# Substitutions in a minibinder against chorismate mutase

The target is chorismate mutase from Methanocaldococcus jannaschii.

Target sequence: MIEKLAEIRKKIDEIDNKILKLIAERNSLAKDVAEIKNQLGIPINDPEREKYIYDRIRKLCKEHNVDENIGIKIFQILIEHNKALQKQYLEETQNKNKK

Starting binder, 76 residues: NELEDELNRAQHEYRSFKIYKQYAIARYRRARAAGDRAEARLARRIVRMFRAGMRSRKREIRILKRLLRRQRRAQQ

Predicted starting complex, target first:
Amino acid sequence: MIEKLAEIRKKIDEIDNKILKLIAERNSLAKDVAEIKNQLGIPINDPEREKYIYDRIRKLCKEHNVDENIGIKIFQILIEHNKALQKQYLEETQNKNKK
Amino acid sequence: NELEDELNRAQHEYRSFKIYKQYAIARYRRARAAGDRAEARLARRIVRMFRAGMRSRKREIRILKRLLRRQRRAQQ
């Protein structure tokens, strides 16, 4: 019983590492997205894209048997952070161009 | 259902491109008013790019709706 608990905890630790790795990969795309938006002169906020993302998250929660309320909370944090990262990269790009 | 997901994606992309096209049109108008010919040319290319994207998504939506109707009839 104790050895089974240790085995399960090791699996959880491995899953947590994979989740953070995927979050980092997702975040790394914010710079590329911001750069394209800047070149095109379009805003960071895209309500239609967000509606699509949330629709997709709800469906994925059903497919993977994940509580929709938890899934939405997690991705709301990720989406808001991604927009903040895009704003940061845009500001950095604009500051370099002023010189 | 993959077809429903693709239809939803295409519809939202169409609406996004429509909004983005308006930003590019406004950019073009500002460049013309400022006499900035290079900026005006760039903005006009961006307008055409979003128009082409809208046409592509409209075609995709039409095809996906037809496929969904066939899929639903086959399930009856």
């Amino acid at each position: 019983m104790i050895e089974k608990l240790a085995e399960i905890r090791k699996k959880i630790d491995e899953i947590d590492n994979k989740i953070l790795k995927l979050i980092a990969e997702r975040n790394s795309l914010a710079k590329d997205v911001a750069e394209i938006k800047n070149q095109l002169g379009i805003p960071i906020n895209d309500p239609e894209r967000e509606k699509y993302i949330y629709d997709r998250i709800r469906k994925l929660c059903k497919e993977h048997n994940v509580d929709e309320n938890i899934g939405i909370k997690i991705f709301q944090i990720l989406i808001e952070h991604n927009k903040a990262l895009q704003k940061q990269y845009l500001e950095e790009t604009q500051n370099k161009n002023k010189k | 259902n993959e077809l429903e997901d693709e239809l939803n994606r295409a519809q939202h992309e169409y609406r996004s491109f429509k909004i983005y096209k308006q930003y590019a049109i406004a950019r073009y108008r500002r460049a013309r008013a400022a006499g900035d010919r290079a900026e005006a040319r760039l903005a006009r290319r961006i307008v055409r790019m979003f128009r082409a994207g809208m046409r592509s998504r409209k075609r995709e939506i039409r095809i996906l709706k037809r496929l969904l109707r066939r899929q639903r009839r086959a399930q009856q």

Every structure and binding outcome here is a computed prediction, and none has been measured.

## Helix 1 near target Y52, and helix 2 away from the interface

The first variant makes the substitution N8→A in the binder's first helix, and the predicted outcome is an improvement. N8 rests against target Y52 and hydrogen bonds to target D55, whereas alanine only grazes Y52. Nearby, binder H12 trades its hydrogen bonds with target E48 for a hydrogen bond and packing with target R49. Binder I19 settles against E48, and binder R9 eases off Y52.

Since position 8 itself loses contact, the benefit may come from a smaller side chain letting the helix seat differently. This variant becomes the baseline, the design that new substitutions are made on and compared with.

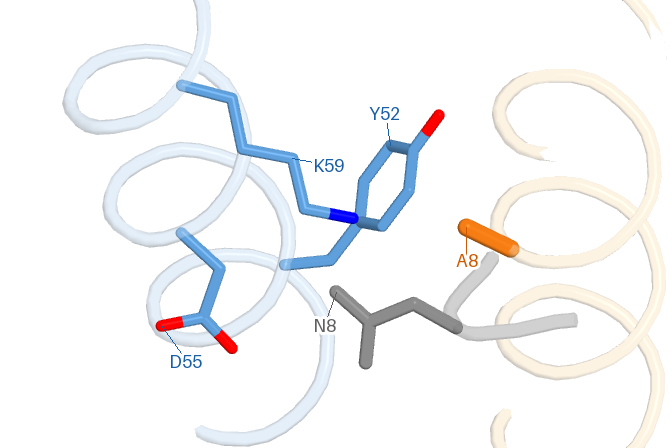
N8→A beside target Y52, D55 and K59, with the old side chain in gray, the new one in orange and target residues in blue. In every panel, a dashed line is a polar contact in that particular model; the text follows the consensus of the predictions, so the two can differ.

The expected consequence of R51→K, in binder helix 2, is preserved binding. Neither side chain keeps a contact with the target, and both are positive, so the interface has little reason to respond. The baseline keeps R51.

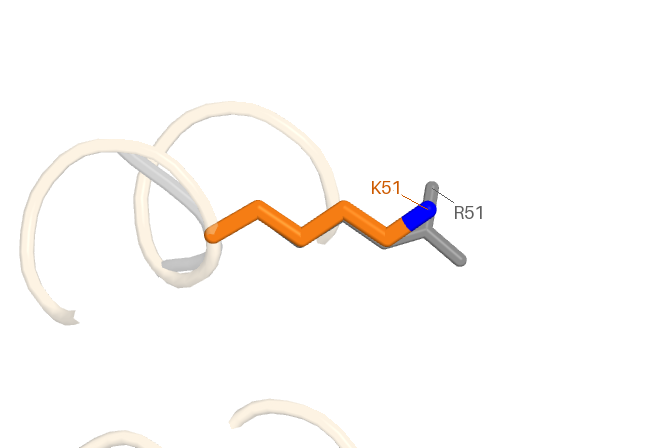
R51→K, with no target residue near enough to draw.

After V47→A, also in helix 2, the binder is predicted to bind as before. Position 47 stays off the target with either residue. Binder N1 picks up hydrogen bonds to target K59 and E63, but these bring no evident benefit, and V47 stays.

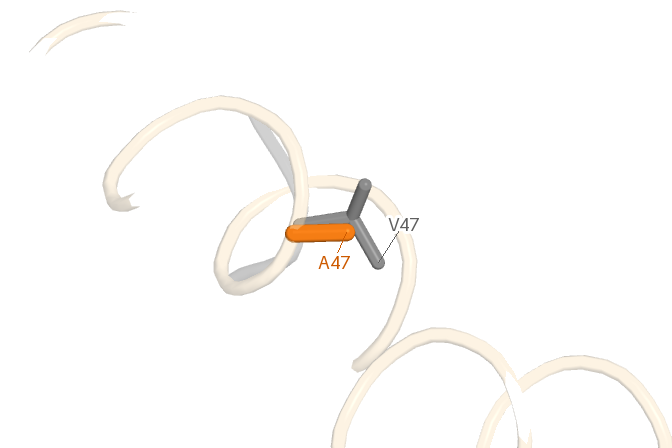
V47→A, with no target residue in drawing range.

## The contacts with target L40, D46 and E48

The variant combining I19→L, M49→E and E60→K is predicted to bind less tightly than the baseline. In helix 1, I19 leans on target E48, a contact that the differently branched leucine does not maintain. In helix 2, M49 lies against target L40, which glutamate hardly reaches, and position 60 is off the interface in both forms. Binder R9 regains its packing on target Y52 but also comes near the like charge of target R56.

Putting a carboxylate beside a leucine is a plausible cost, as is the lost packing at 19, but this variant cannot separate them. None of the three is kept.

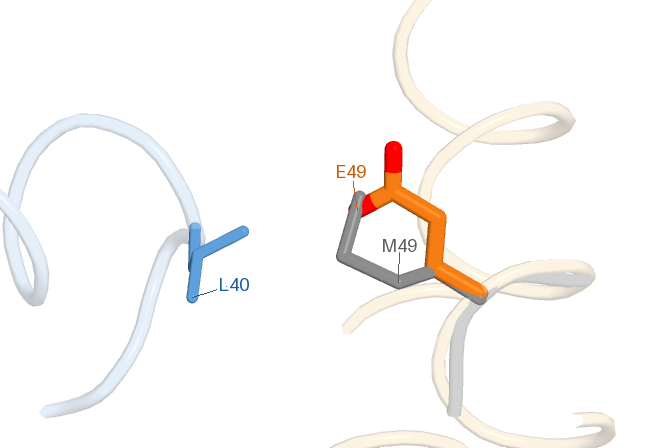
M49→E next to target L40.

Taken together, A8→N, I19→R and M49→E are expected to make a worse binder. The restored asparagine only brushes target Y52 and K59, and E49 again gives up most of the contact with target L40. R19 looks attractive locally, packing on target E48 and forming salt bridges with both D46 and E48, and binder F50 gains contact with target I42.

However, binder H12 and R15 both lose their packing on E48, and R15 loses its salt bridge too. The new arginine may be competing for an acid that already has partners, although undoing A8 or losing M49 could also explain the decline. The baseline stands.

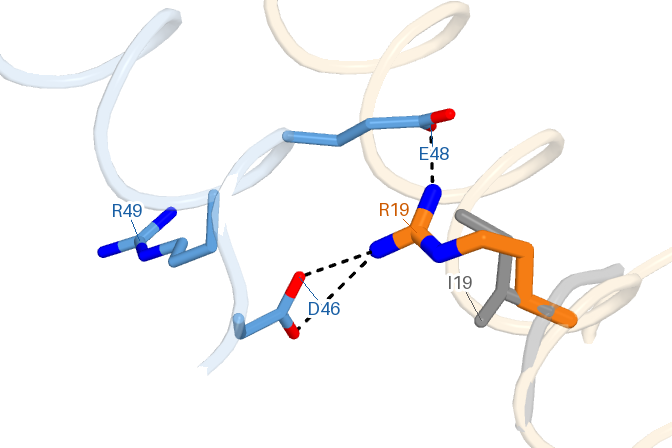
I19→R among target D46, E48 and R49.

## Around target Y52 and K59, and across to L40

The next variant brings in R9→F, E13→L and S56→Q, and the computed result is better binding. Where R9 only skims target Y52, F9 packs against it. Positions 13 in helix 1 and 56 in helix 2 have no lasting target contact before or after. Binder D5 also ceases to sit near the like charge of target E63.

An aromatic ring offers a tyrosine a broad nonpolar surface, which makes F9 a reasonable explanation, but the gain belongs to the three as a group. All of them join A8 in the baseline.

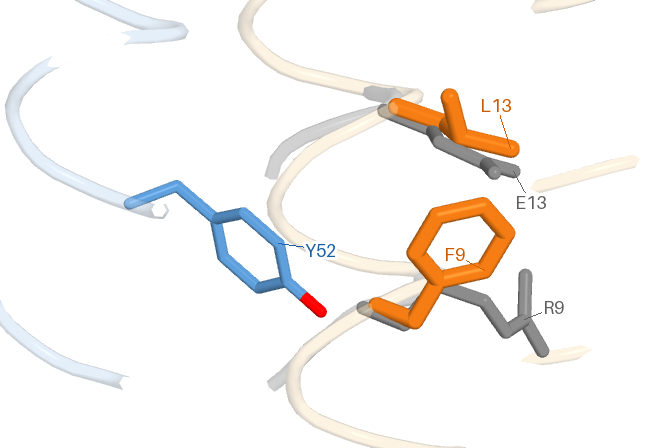
R9→F and E13→L, shown with target Y52.

D5→Y, near the start of helix 1, leaves predicted binding about where it was. The aspartate's salt bridge to target K59 gives way to tyrosine packing against target R56. This looks like an even exchange of a charge pair for a ring against an arginine, and the baseline keeps D5.

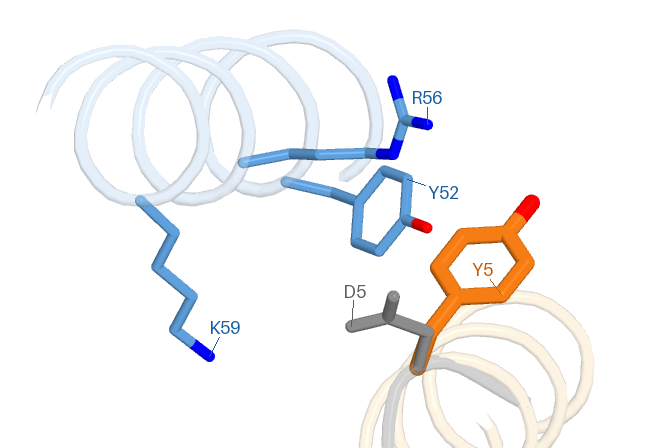
D5→Y with target Y52, R56 and K59.

After D5→L and I46→W, the binder is expected to bind far more loosely. In the baseline, D5 pairs with target K59, and I46 in helix 2 sits against target L40. The variant cannot be placed reliably on the target, so its new contacts cannot be read.

Position 5 has just tolerated losing its salt bridge, which casts suspicion on the tryptophan, perhaps too bulky for the space beside L40. Leucine at 5 is not tested alone, though. Both substitutions are dropped.

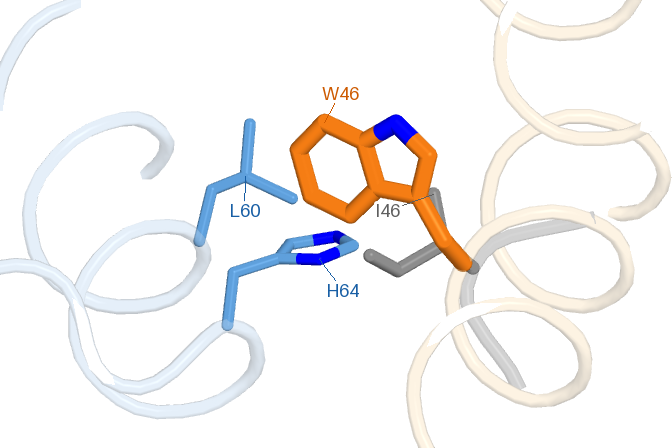
I46→W with target L60 and H64, the old binder overlaid on the new pose.

## Positions off the contact face

The variant with R57→A and I63→V is modelled as binding about as tightly as the baseline. Both substitutions shorten helix 2 side chains that do not engage the target. Binder D5 moves back near target E63 at no apparent cost, and the baseline is unchanged.

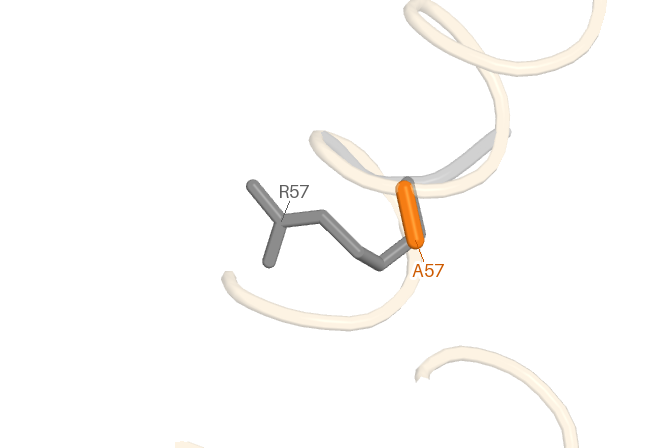
R57→A, with no target residue close enough to show.

Pairing F17→Y in helix 1 with R70→A in helix 2 is predicted to be neutral for binding. One adds a hydroxyl and the other removes a positive charge, but neither position holds a target contact in either form. Neither is carried forward.

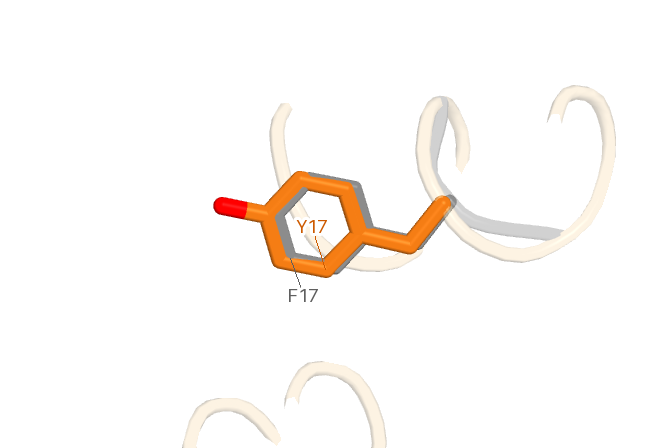
F17→Y, with no target residue near enough to appear.

Another variant combines Q22→G in helix 1 with R57→A, and the prediction is a slight improvement. Neither position has a stable target contact before or after, and the only shift is that binder D5 again approaches the like charge of target E63. The contacts do not explain this small gain. G22 and A57 both enter the baseline.

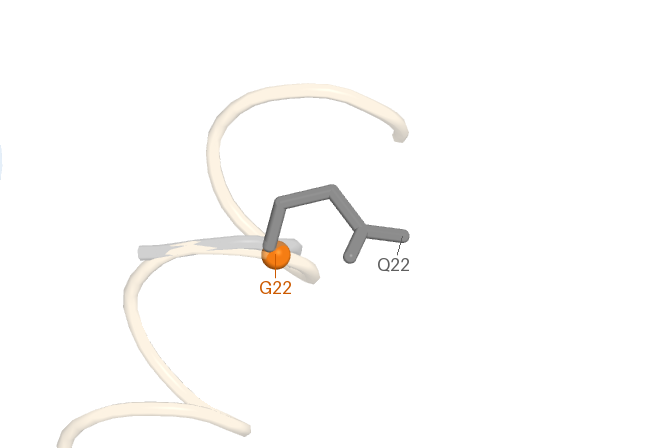
Q22→G, with no target residue within drawing distance.

## Along the contact face, from target K59 to Q39

The modelled consequence of A8→E is unchanged binding. Alanine makes only glancing contact with target Y52, while glutamate reaches target K59, packing against it and forming a salt bridge. Meanwhile binder E4 loses its own bridge to K59, and binder D5 is no longer near target E63. One acid seems simply to replace another on the same lysine, so the added pair need not be a net gain. A8 stays.

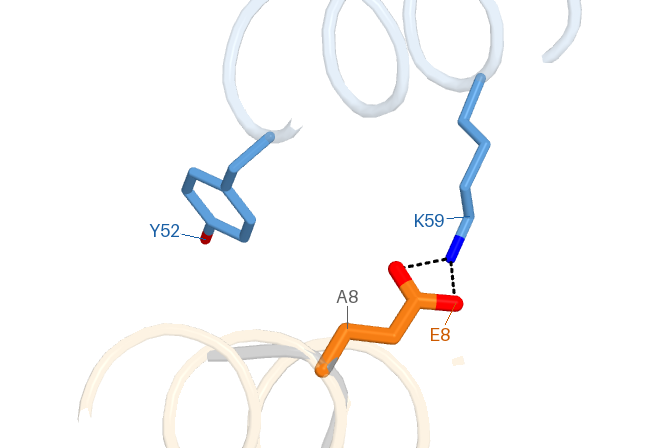
A8→E with target Y52 and K59.

With N1→Y and I19→R, the binder is predicted to bind more loosely. Position 1, in the loop at the binder's tip, remains marginal: asparagine grazes target K59, and tyrosine grazes K59 and E63. R19 keeps the packing on target E48 and adds a salt bridge to target D46. Elsewhere, binder E4 loses its bridge to K59, binder F9 its packing on target Y52, and binder H12 its packing on E48.

Both variants containing R19 thus disturb H12 and fare worse. That suggests the long, charged side chain unsettles helix 1, although it never appears alone. The baseline is retained.

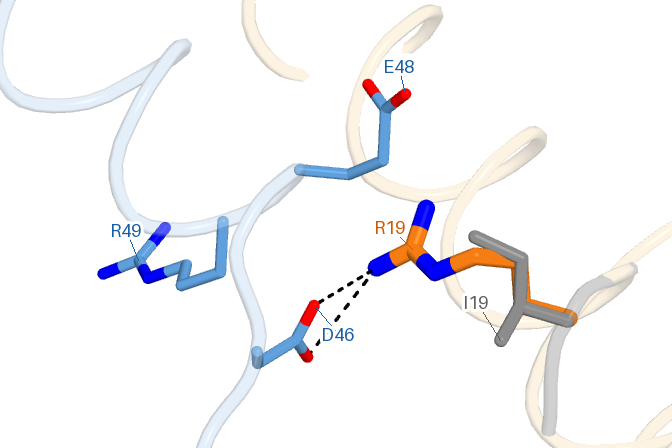
I19→R beside target D46, E48 and R49.

The R27→I variant is predicted to bind far less tightly than the baseline. R27, well along helix 1, donates a hydrogen bond to the backbone of target Q39. With isoleucine there, no dependable bound arrangement emerges.

This is a single substitution, so the effect can be assigned to it. A short, branched, nonpolar side chain cannot make that hydrogen bond, and it also lacks arginine's reach and charge, so any of these differences could matter. R27 stays.

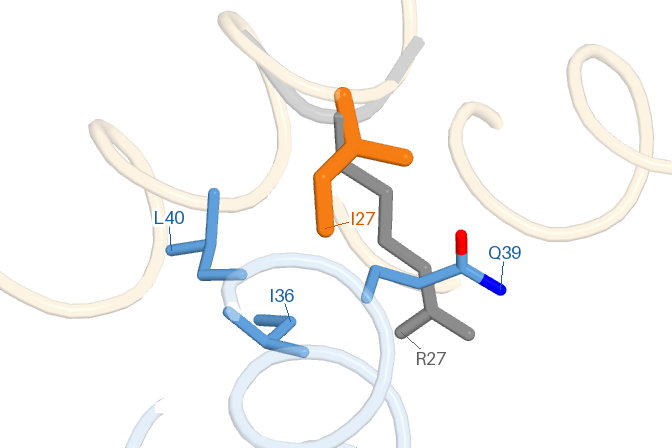
R27→I with target I36, Q39 and L40, the old binder superimposed on the new pose.

The helix 2 set V47→A, A57→R and R62→K is expected to be a neutral change. None of these positions contacts the target consistently in either version. Binder D5 gains a salt bridge to target R56 and leaves the vicinity of E63, while binder R27 loses its hydrogen bond to target Q39 and binder I46 its packing on target L40.

Those losses are a useful caution: the R27 hydrogen bond can lapse with little predicted cost, so its absence alone may not explain the effect of isoleucine. The set is not adopted.

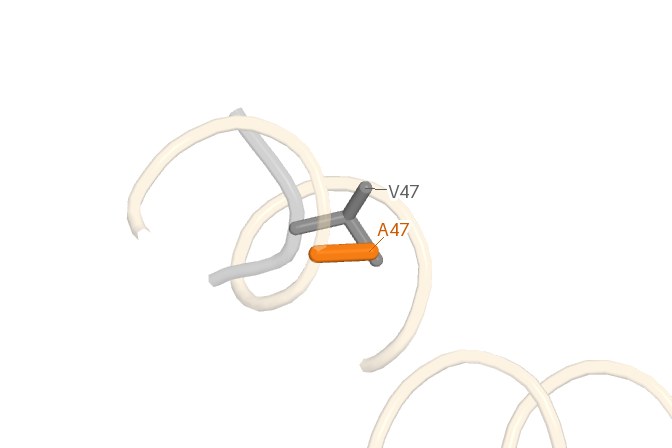
V47→A, with no target residue close enough to include.

Helix 1 next receives A8→E, H12→Y and K18→R, and the computed outcome is a decline. H12 hydrogen bonds to target E48 and R49 and nestles against E48, R49 and Y52. Tyrosine keeps the R49 and Y52 contacts but loses E48. E8 bridges to target K59 while sitting near the like charge of target D55. Binder E4 and D5 both lose their K59 bridges, and D5 moves away from target E63. Position 18 stays off the target.

Since A8→E alone is neutral, the larger ring at 12 is the leading suspect, though a combined effect is possible. The baseline keeps all three of its residues.

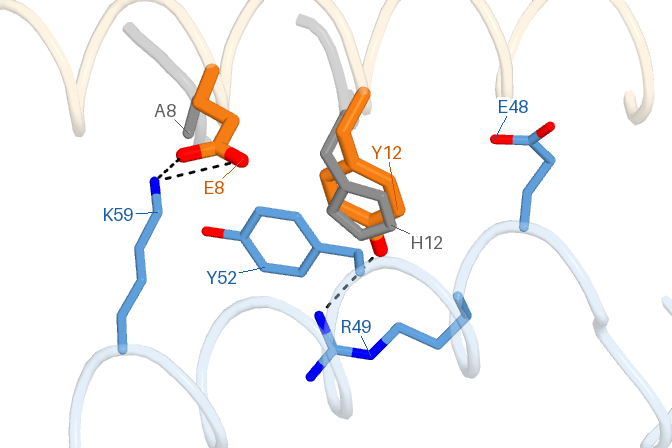
H12→Y and A8→E with target E48, R49, Y52 and K59.

The predicted consequence of Y20→H with I46→Y is greatly weakened binding. In the baseline, Y20 on helix 1 lies against target I42 and D46 and hydrogen bonds to D46, while I46 meets target L40. The variant has no trustworthy placement from which to read contacts.

Histidine may be too short to reproduce the tyrosine's packing and hydrogen bond. This is also the second large decline involving an aromatic residue at 46. Either substitution could be responsible, and neither is kept.

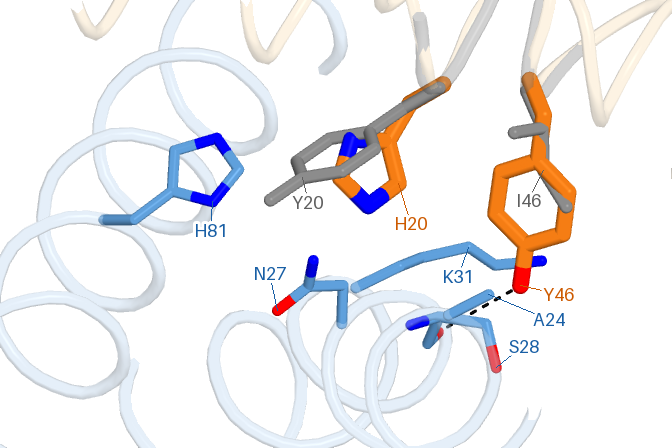
Y20→H and I46→Y with target A24, N27, S28, K31 and H81, the old binder laid over the new pose.

## The interface as a whole

The best design carries N8→A, R9→F, E13→L, Q22→G, S56→Q and R57→A. It is predicted to bind far better than the starting binder, with moderate confidence in the modelled interface.

Final sequence: NELEDELAFAQHLYRSFKIYKGYAIARYRRARAAGDRAEARLARRIVRMFRAGMRQAKREIRILKRLLRRQRRAQQ

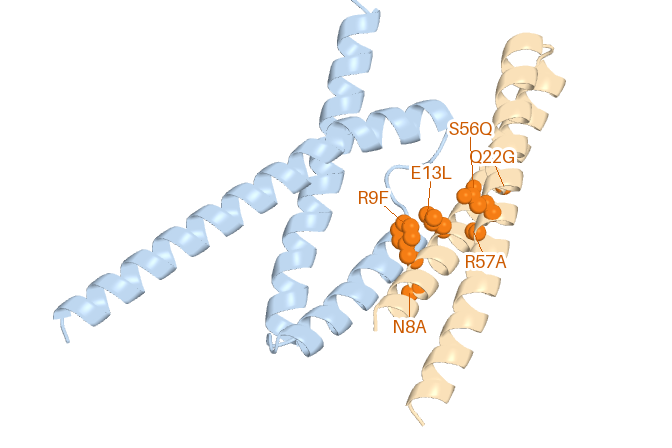
The final complex, with the target in pale blue, the binder in pale orange and side chains that differ from the start as orange spheres.

The predictions favor a binder whose first helix carries most of the interface. Near target Y52, that means a small residue at binder position 8 and, on the evidence of a combined variant, an aromatic ring at 9. Binder acids at 4 and 5 pair with target K59, although tyrosine serves about as well at 5 and another acid at 8 adds nothing evident.

Around target E48 and R49, the favored arrangement is binder H12 for hydrogen bonding and packing, R15 for the salt bridge, and I19 for nonpolar contact. Further along, binder Y20 and Y23 cover the target loop containing I42, P43 and D46, and binder R27 reaches the backbone of target Q39. Helix 2 supplies the hydrophobic group I46, M49 and F50 around target L40.

The clearest thing to avoid is isoleucine in place of R27. With less certainty, because the substitutions come in combinations, the predictions also disfavor large aromatics at 46, glutamate at 49, arginine or leucine at 19, tyrosine at 12 and histidine at 20. Substitutions confined to positions off the contact face do little. Judge any new salt bridge by what it displaces, because here such bridges repeatedly arrive alongside lost contacts and no predicted gain.